# Side-chain swaps in a minibinder against a B30.2/SPRY domain

The target is a B30.2/SPRY domain-containing protein from Percomorphaceae.

Target sequence: MLPHFYPPHGSVFLITCVLLTAVDVKLDPATAHQSLEISDNGKKVRDSGKMSKDPDSPQRFNMFGSILGLNRLSSGRAYWEVEVSKKTGWDLGVVRRDANRKGKLSISPDNGYWATVHYEDQKYAALTTPPVSLSVKEKPRKVGVFVDYEEGLVSFYDVTSQSHIYSFTECSFGGEILPYFNTIPVSLRKTLGHITIKLCYVLITS

Starting binder sequence: SMTKIIEITLIVLRRDISTFQYYIRILEEDAGDDYELLMQYKEYLHESQMMLIIWQKKKRENDAANAANN

Predicted complex (target, then binder):
């Protein structure tokens, strides 16, 4: 069976996804790397510039500045939006709940991660094996993430320009998946504030 | 292409090196006592630096091969 929606291109598809499948994603502080500071409403995360004294735990990322959302996805469709910093790198996507969170992460579908990443100015990749370079005309300010669990689809959109960035297709999730976020530390050679990843949502459908 | 794979690999390695150096610095400045975590970051930093040397060599070889084909 082909997906219920036509392929993940075009602004009509994105608007439909927003209206029909939007979910309210909240960040899970129990998974957060010790360098991350999460807002009280669970909607913003940034690198704090220090390591918290919170003890390590099985749920926590301990080496990379990563954090998960609380939402567990095991069926149906979901869409959420993430406001991203223009000045630093980031990773966005989904991860299988039982994927490894400790040590140096190997971010790939074989390891339960489906993520796109921004490294340097205008350098974007999908973290497949091997990684695929992505052509992006402008830095996205807001990235939409769409999941169709039954179709094995994870798609990424530049919300501002309403354009498609990348899709992982034929994904074998193999279990519950959760929103995944990584924030790259602020460069020391710039005297700038901390970088924020904000979770946004537009409309809750019922 | 091999050229794009090398480029992305170098970018990833440079990002990892910068990230580990950052965390090492704040751990050393924090006067914290998590010595095991600090040593893990230092080990990963060393590994990434060694891989960077290897992939920089691959880039030089690939650039030479491309130039010879022109």
């Amino acid at each position: 069976m082909l997906p219920h929606f036509y392929p993940p291109h075009g602004s009509v598809f994105l608007i439909t996804c927003v209206l029909l499948t939007a979910v309210d994603v909240k960040l899970d502080p129990a998974t957060a790397h010790q360098s991350l500071e999460i807002s009280d409403n669970g909607k913003k995360v940034r690198d704090s510039g220090k390591m918290s004294k919170d003890p390590d735990s099985p749920q926590r990322f301990n080496m990379f500045g990563s954090i998960l959302g609380l939402n567990r996805l095991s069926s149906g469709r979901a869409y959420w939006e993430v406001e991203v910093s223009k000045k630093t790198g980031w990773d966005l996507g989904v991860v299988r709940r039982d994927a490894n969170r400790k040590g140096k992460l190997s971010i790939s579908p074989d390891n339960g991660y489906w993520a796109t990443v921004h490294y340097e100015d205008q350098k974007y990749a999908a973290l497949t094996t091997p990684p695929v370079s992505l052509s992006v005309k402008e830095k996205p300010r807001k990235v939409g993430v769409f999941v169709d669990y039954e179709e094995g689809l994870v798609s990424f959109y530049d919300v501002t320009s309403q354009s498609h960035i990348y899709s992982f297709t034929e994904c074998s999730f193999g279990g519950e998946i959760l929103p995944y976020f990584n924030t790259i530390p602020v460069s020391l050679r710039k005297t700038l504030g901390h970088i924020t990843i904000k979770l946004c949502y537009v409309l809750i459908t019922s | 292409s091999m050229t794009k794979i090398i480029e992305i690999t170098l970018i990833v390695l440079r990002r990892d090196i910068s990230t580990f150096q950052y965390y090492i610095r704040i751990l050393e400045e924090d006067a914290g006592d998590d010595y095991e975590l600090l040593m893990q970051y230092k080990e990963y930093l060393h590994e990434s630096q060694m891989m960077l040397i290897i992939w920089q060599k691959k880039k030089r070889e690939n650039d030479a091969a491309n130039a010879a084909n022109n």

All structures here are computed, and all effects on binding are predicted from them rather than measured.

## Contacts on both helices

The first candidate changes binder glutamate 7 to tyrosine, tyrosine 22 to phenylalanine, glutamine 40 to histidine and tyrosine 41 to isoleucine. It ranks far lower than the starting design, which remains the current lead. In that design, binder Glu7 forms a salt bridge with target Lys123, Gln40 rests on target Met63, and Tyr22 and Tyr41 hydrogen-bond to target Asp47 and His33, respectively. The candidate cannot be placed reliably, and no single swap can be blamed.

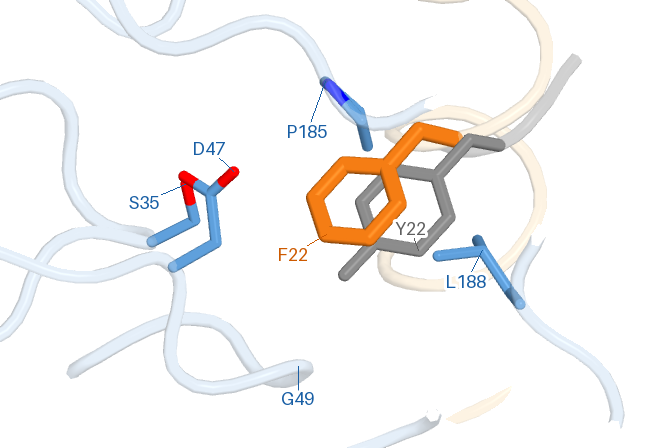
Tyrosine 22 to phenylalanine near target Asp47 and Pro185, with the old side chain gray, the new one orange and target residues blue. Dashes in these pictures mark polar contacts in a single prediction; the text goes by what most predictions agree on, which may be fewer bonds.

## The first helix along target Tyr119

Changing binder leucine's isomer, isoleucine 11, to leucine increases predicted affinity, and this candidate becomes the current lead. Leu11 keeps the contacts with target Tyr119 and Lys123 and also reaches target Glu120, which gains a salt bridge to binder Arg14. Moving the side-chain branch away from the backbone may improve the fit, and leucine generally suits helices.

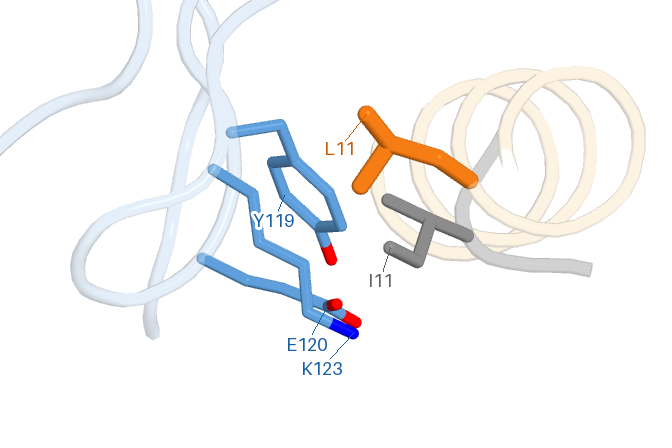
Isoleucine 11 to leucine beside target Tyr119, Glu120 and Lys123.

The next candidate swaps binder valine 12 to alanine, arginine 15 to tyrosine, arginine 25 to methionine and tyrosine 44 to alanine. It is superior by the score, and all four swaps carry forward. Tyr15 gives up the salt bridge to target Asp91 but retains target Tyr119 and Ile184, adding contact with target Val186 and a hydrogen bond to the target's Glu120 backbone. Binder Ala12 only grazes the surface, Met25 leaves target Leu188, and Ala44 keeps just target Lys104. Their individual contributions cannot be separated.

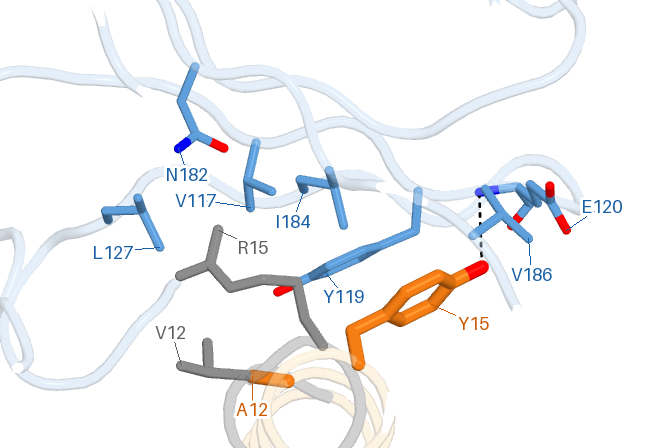
Arginine 15 to tyrosine and valine 12 to alanine near target Tyr119, Glu120, Leu127 and Ile184.

## Aromatic side chains of the first helix

With binder tyrosine 23 changed to methionine, the design is expected to be a much weaker binder. Tyr23 lies against target His33 and Met51, whereas Met23 touches target His33 and Ser35. Binder Tyr41 also loses target Met51, suggesting that the broad, rigid ring at position 23 organizes this patch better than a flexible chain.

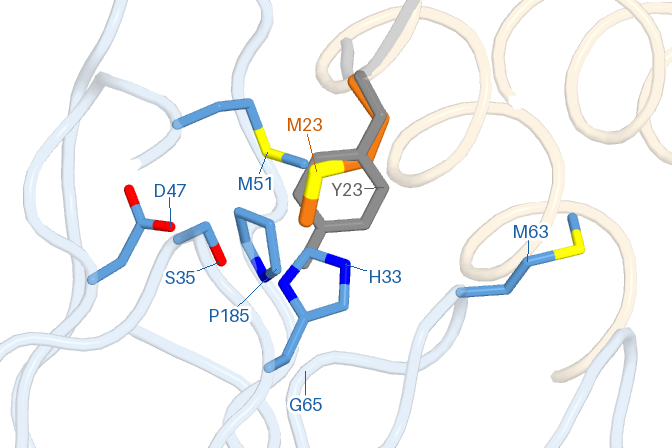
Tyrosine 23 to methionine among target His33, Ser35, Asp47 and Met51.

Swapping binder tyrosine 15 to methionine lowers predicted affinity. Met15 still meets target Tyr119 but loses target Ile184, Val186 and the hydrogen bond to the Glu120 backbone. Hydrophobicity alone appears insufficient at a position where a polar tip can find a partner.

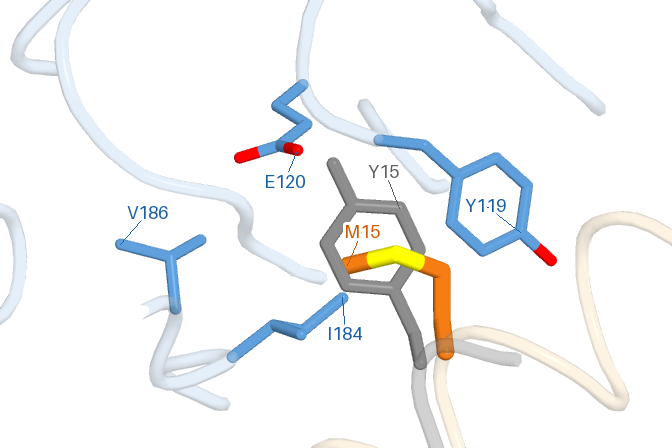
Tyrosine 15 to methionine beside target Tyr119, Glu120, Ile184 and Val186.

A candidate changing binder phenylalanine 20 to tyrosine ranks lower than the current lead. Phe20 sits against target Phe64 and Lys104, while Tyr20 only brushes them. The added hydroxyl probably unsettles the ring's packing, and new polar contacts elsewhere, including a salt bridge from binder Glu47 to target Lys104, do not compensate.

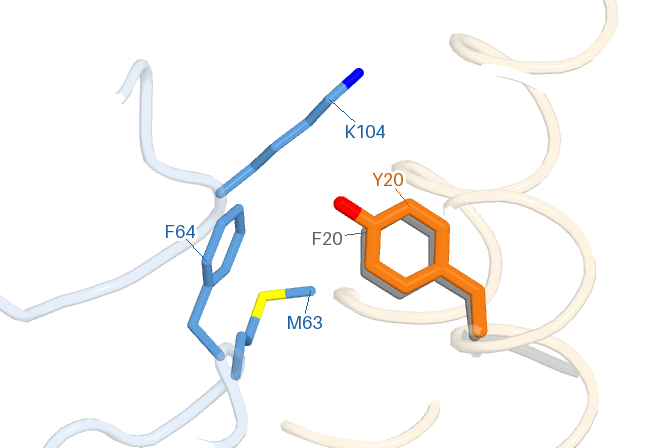
Phenylalanine 20 to tyrosine near target Met63, Phe64 and Lys104.

## The edges of the interface

Binder isoleucine 8 to serine, combined with isoleucine 26 to tyrosine, is far inferior by the score. In the current lead, Ile8 contacts target Tyr119, Ala125 and Pro131, and Ile26 covers target Gly49, Lys50 and Met51. No dependable bound arrangement emerges for the candidate. Crowding by the larger ring or misplaced polarity from serine could be responsible.

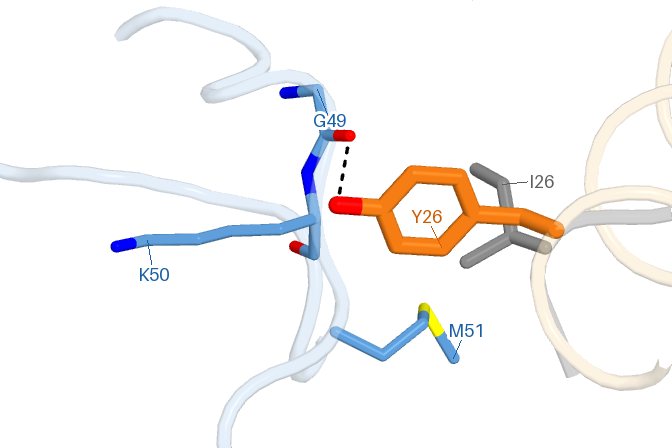
Isoleucine 26 to tyrosine at target Gly49, Lys50 and Met51.

The swap of binder glutamate 47 to arginine decreases predicted affinity. Glu47 lies just within reach of target Lys104, and Arg47 makes no lasting contact. A positive charge plausibly suits this lysine's surroundings less well, even though the lysine gains a salt bridge with binder Asp16.

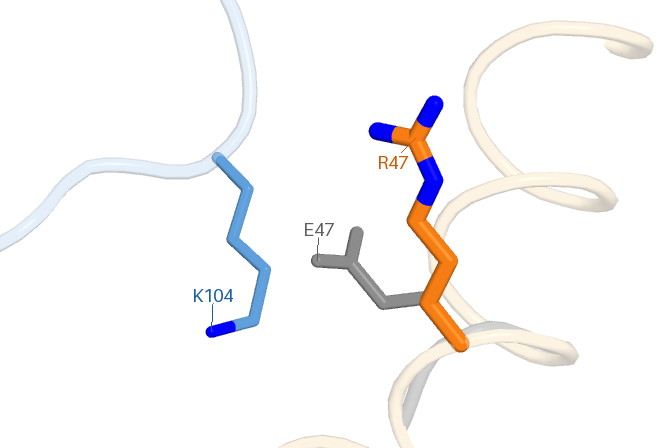
Glutamate 47 to arginine near target Lys104.

## Around target His33 and Asp47

Changing both binder tyrosine 22 to leucine and tyrosine 41 to leucine gives a candidate that ranks far lower. Its position on the target is uncertain. In the current lead, Tyr22 hydrogen-bonds to target Asp47, and Tyr41 to target His33 and the backbone of target Asn62 and Met63. Leucine side chains cannot form these bonds, which may explain the joint result.

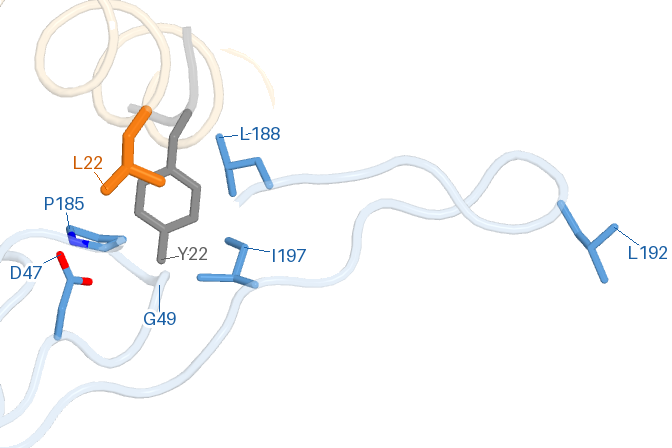
Tyrosine 22 to leucine near target Asp47, Pro185 and Leu188.

When the binder's swaps are isoleucine 5 to methionine and tyrosine 23 to asparagine, predicted affinity falls sharply. Met5 touches target Pro130 as isoleucine does, while Asn23 retains target Met51 but loses target His33. The missing ring is the likelier cause, given the result with methionine at position 23, although this pair does not isolate it.

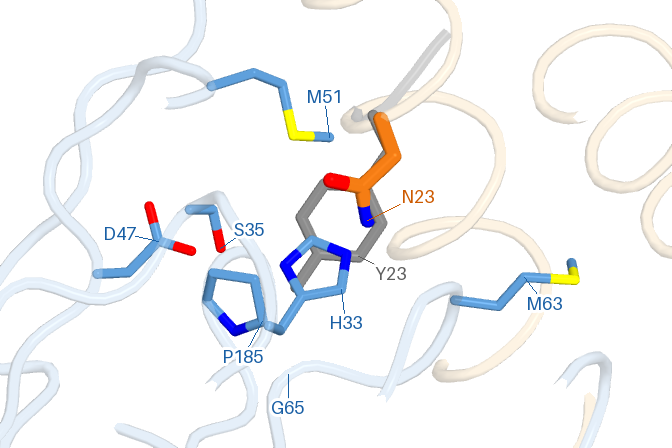
Tyrosine 23 to asparagine among target His33, Ser35, Asp47 and Met51.

Binder tyrosine 41 to glutamate, made alone, is expected to give a much weaker binder. The model finds no convincing placement. The swap removes a ring that lies on target Met51 and Met63 and donates a hydrogen bond in its neighbourhood. A charged carboxylate is probably a poor substitute in both roles.

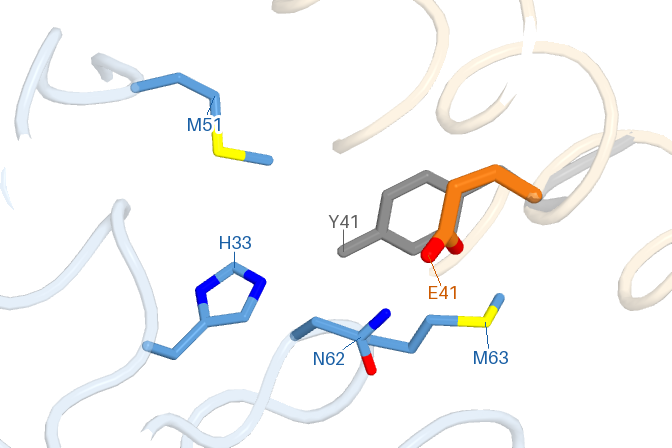
Tyrosine 41 to glutamate, overlaid on the current lead's pose, with target His33, Met51, Asn62 and Met63.

## Packing along the first helix

The candidate with binder isoleucine 8 to leucine and leucine 11 to methionine is inferior by the score. Leu8 keeps target Pro131 but trades target Tyr119 and Ala125 for Val132 and Ser133. Met11 preserves the contacts with target Tyr119 and Lys123. Either the shifted packing or methionine's greater flexibility could account for the decline.

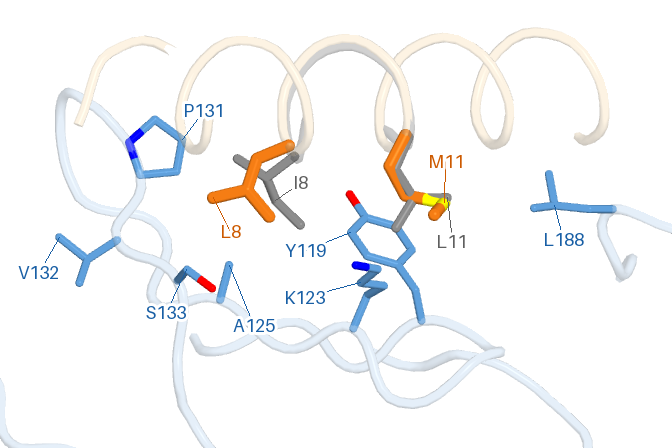
Isoleucine 8 to leucine and leucine 11 to methionine near target Tyr119, Lys123, Pro131 and Ser133.

Another candidate changes binder phenylalanine 20 to serine, tyrosine 22 to lysine, tyrosine 23 to glutamine and leucine 27 to tyrosine. It ranks far lower and has no trustworthy bound structure. The replaced rings contact target Phe64, Pro185 and His33, respectively, and binder Leu27 contacts target Met51. Losing so much aromatic surface at once probably undermines the interface.

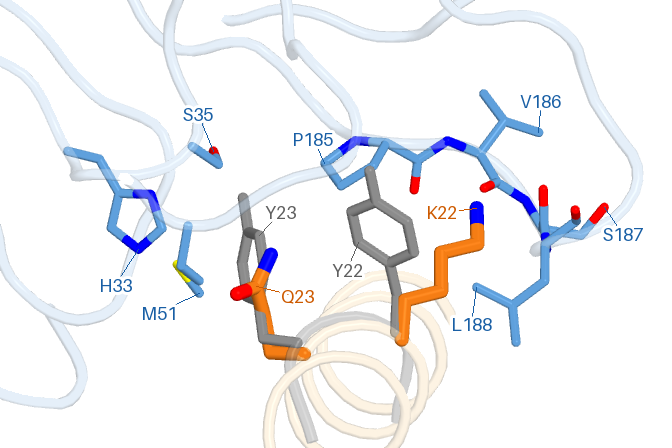
Tyrosine 22 to lysine and tyrosine 23 to glutamine, overlaid on the current lead's pose, with target His33, Met51 and Pro185.

## The second helix at target Met63 and Lys104

Pairing binder tyrosine 41 to valine with serine 48 to aspartate decreases predicted affinity. Val41 loses the tyrosine's hydrogen bonds and scarcely reaches target Met63, while Asp48 turns a glancing contact with target Lys104 into a salt bridge. That bridge might explain why the decline is milder than in other candidates lacking Tyr41, but neither swap is tested alone.

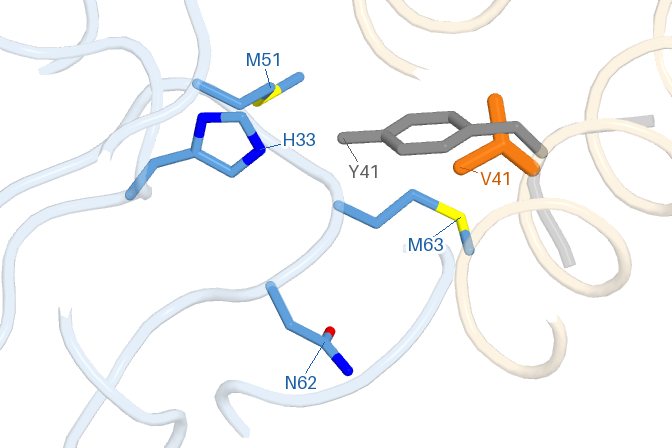
Tyrosine 41 to valine near target His33, Met51, Asn62 and Met63.

## Between target Asp91 and Ser133

With binder isoleucine 8 to glycine and tyrosine 15 to arginine, the candidate is expected to be a stronger binder and becomes the current lead. Arg15 regains the salt bridge with target Asp91 and lies along target Val117, Tyr119 and Ile184. Gly8 makes little contact itself, but binder Lys4 gains a backbone-to-backbone hydrogen bond with target Ser133, and binder Leu11 adds target Tyr124 and Ala125. Removing a side chain may let the helix settle closer, although the gain belongs to the pair.

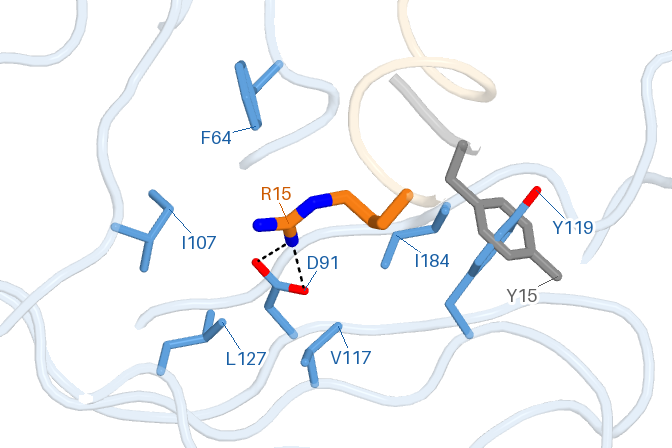
Tyrosine 15 to arginine among target Asp91, Val117, Tyr119 and Ile184.

Swapping binder isoleucine 5 to valine, threonine 9 to isoleucine, leucine 11 to isoleucine and arginine 15 to asparagine yields a lower-ranking candidate. Positions 5 and 9 stay near target Pro130, but Ile11 and Asn15 each retain only target Tyr119. The salt bridge to target Asp91 and the backbone pairing with target Ser133 disappear. Positions 11 and 15 therefore seem the likelier causes.

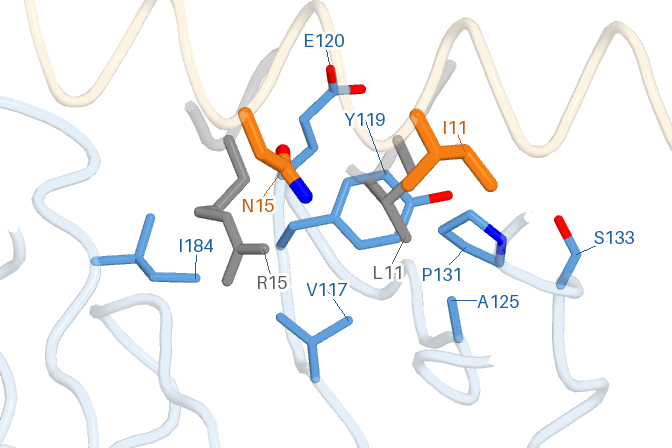
Leucine 11 to isoleucine and arginine 15 to asparagine near target Val117, Tyr119, Ala125 and Ile184.

## The whole interface

The best design overall is the candidate that introduces Gly8 and restores Arg15. It also carries Leu11, Ala12, Met25 and Ala44, and it ranks far higher than the start.

Final binder sequence: SMTKIIEGTLLALRRDISTFQYYIMILEEDAGDDYELLMQYKEALHESQMMLIIWQKKKRENDAANAANN

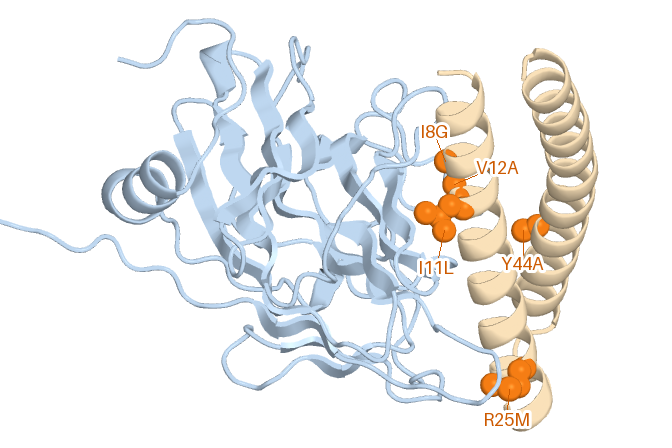
The final complex, with the target pale blue, the binder pale orange and side chains that differ from the start as orange spheres.

The predictions favor a binder built around aromatic contacts. Single swaps give the clearest support to Tyr23, which in the final model touches target His33 and hydrogen-bonds to target Ser35 and Asp47, and to Tyr41, which engages target His33, Asn62 and Met63. Position 20 prefers phenylalanine to tyrosine against target Phe64. Binder Tyr22 at target Asp47, and aliphatic Ile26 and Leu27 at target Met51, also appear worth keeping, though that evidence comes from combined swaps.

Beside target Tyr119, the predictions favor leucine at binder position 11 and a long side chain with a polar tip at position 15. The best combination has Arg15 reaching target Asp91 and glycine at position 8. Near target Lys104, glutamate is preferred to arginine at binder position 47. The changes to avoid are removing the rings of binder Tyr23 or Tyr41, adding a hydroxyl to Phe20, placing methionine at position 15 and reversing the charge of Glu47.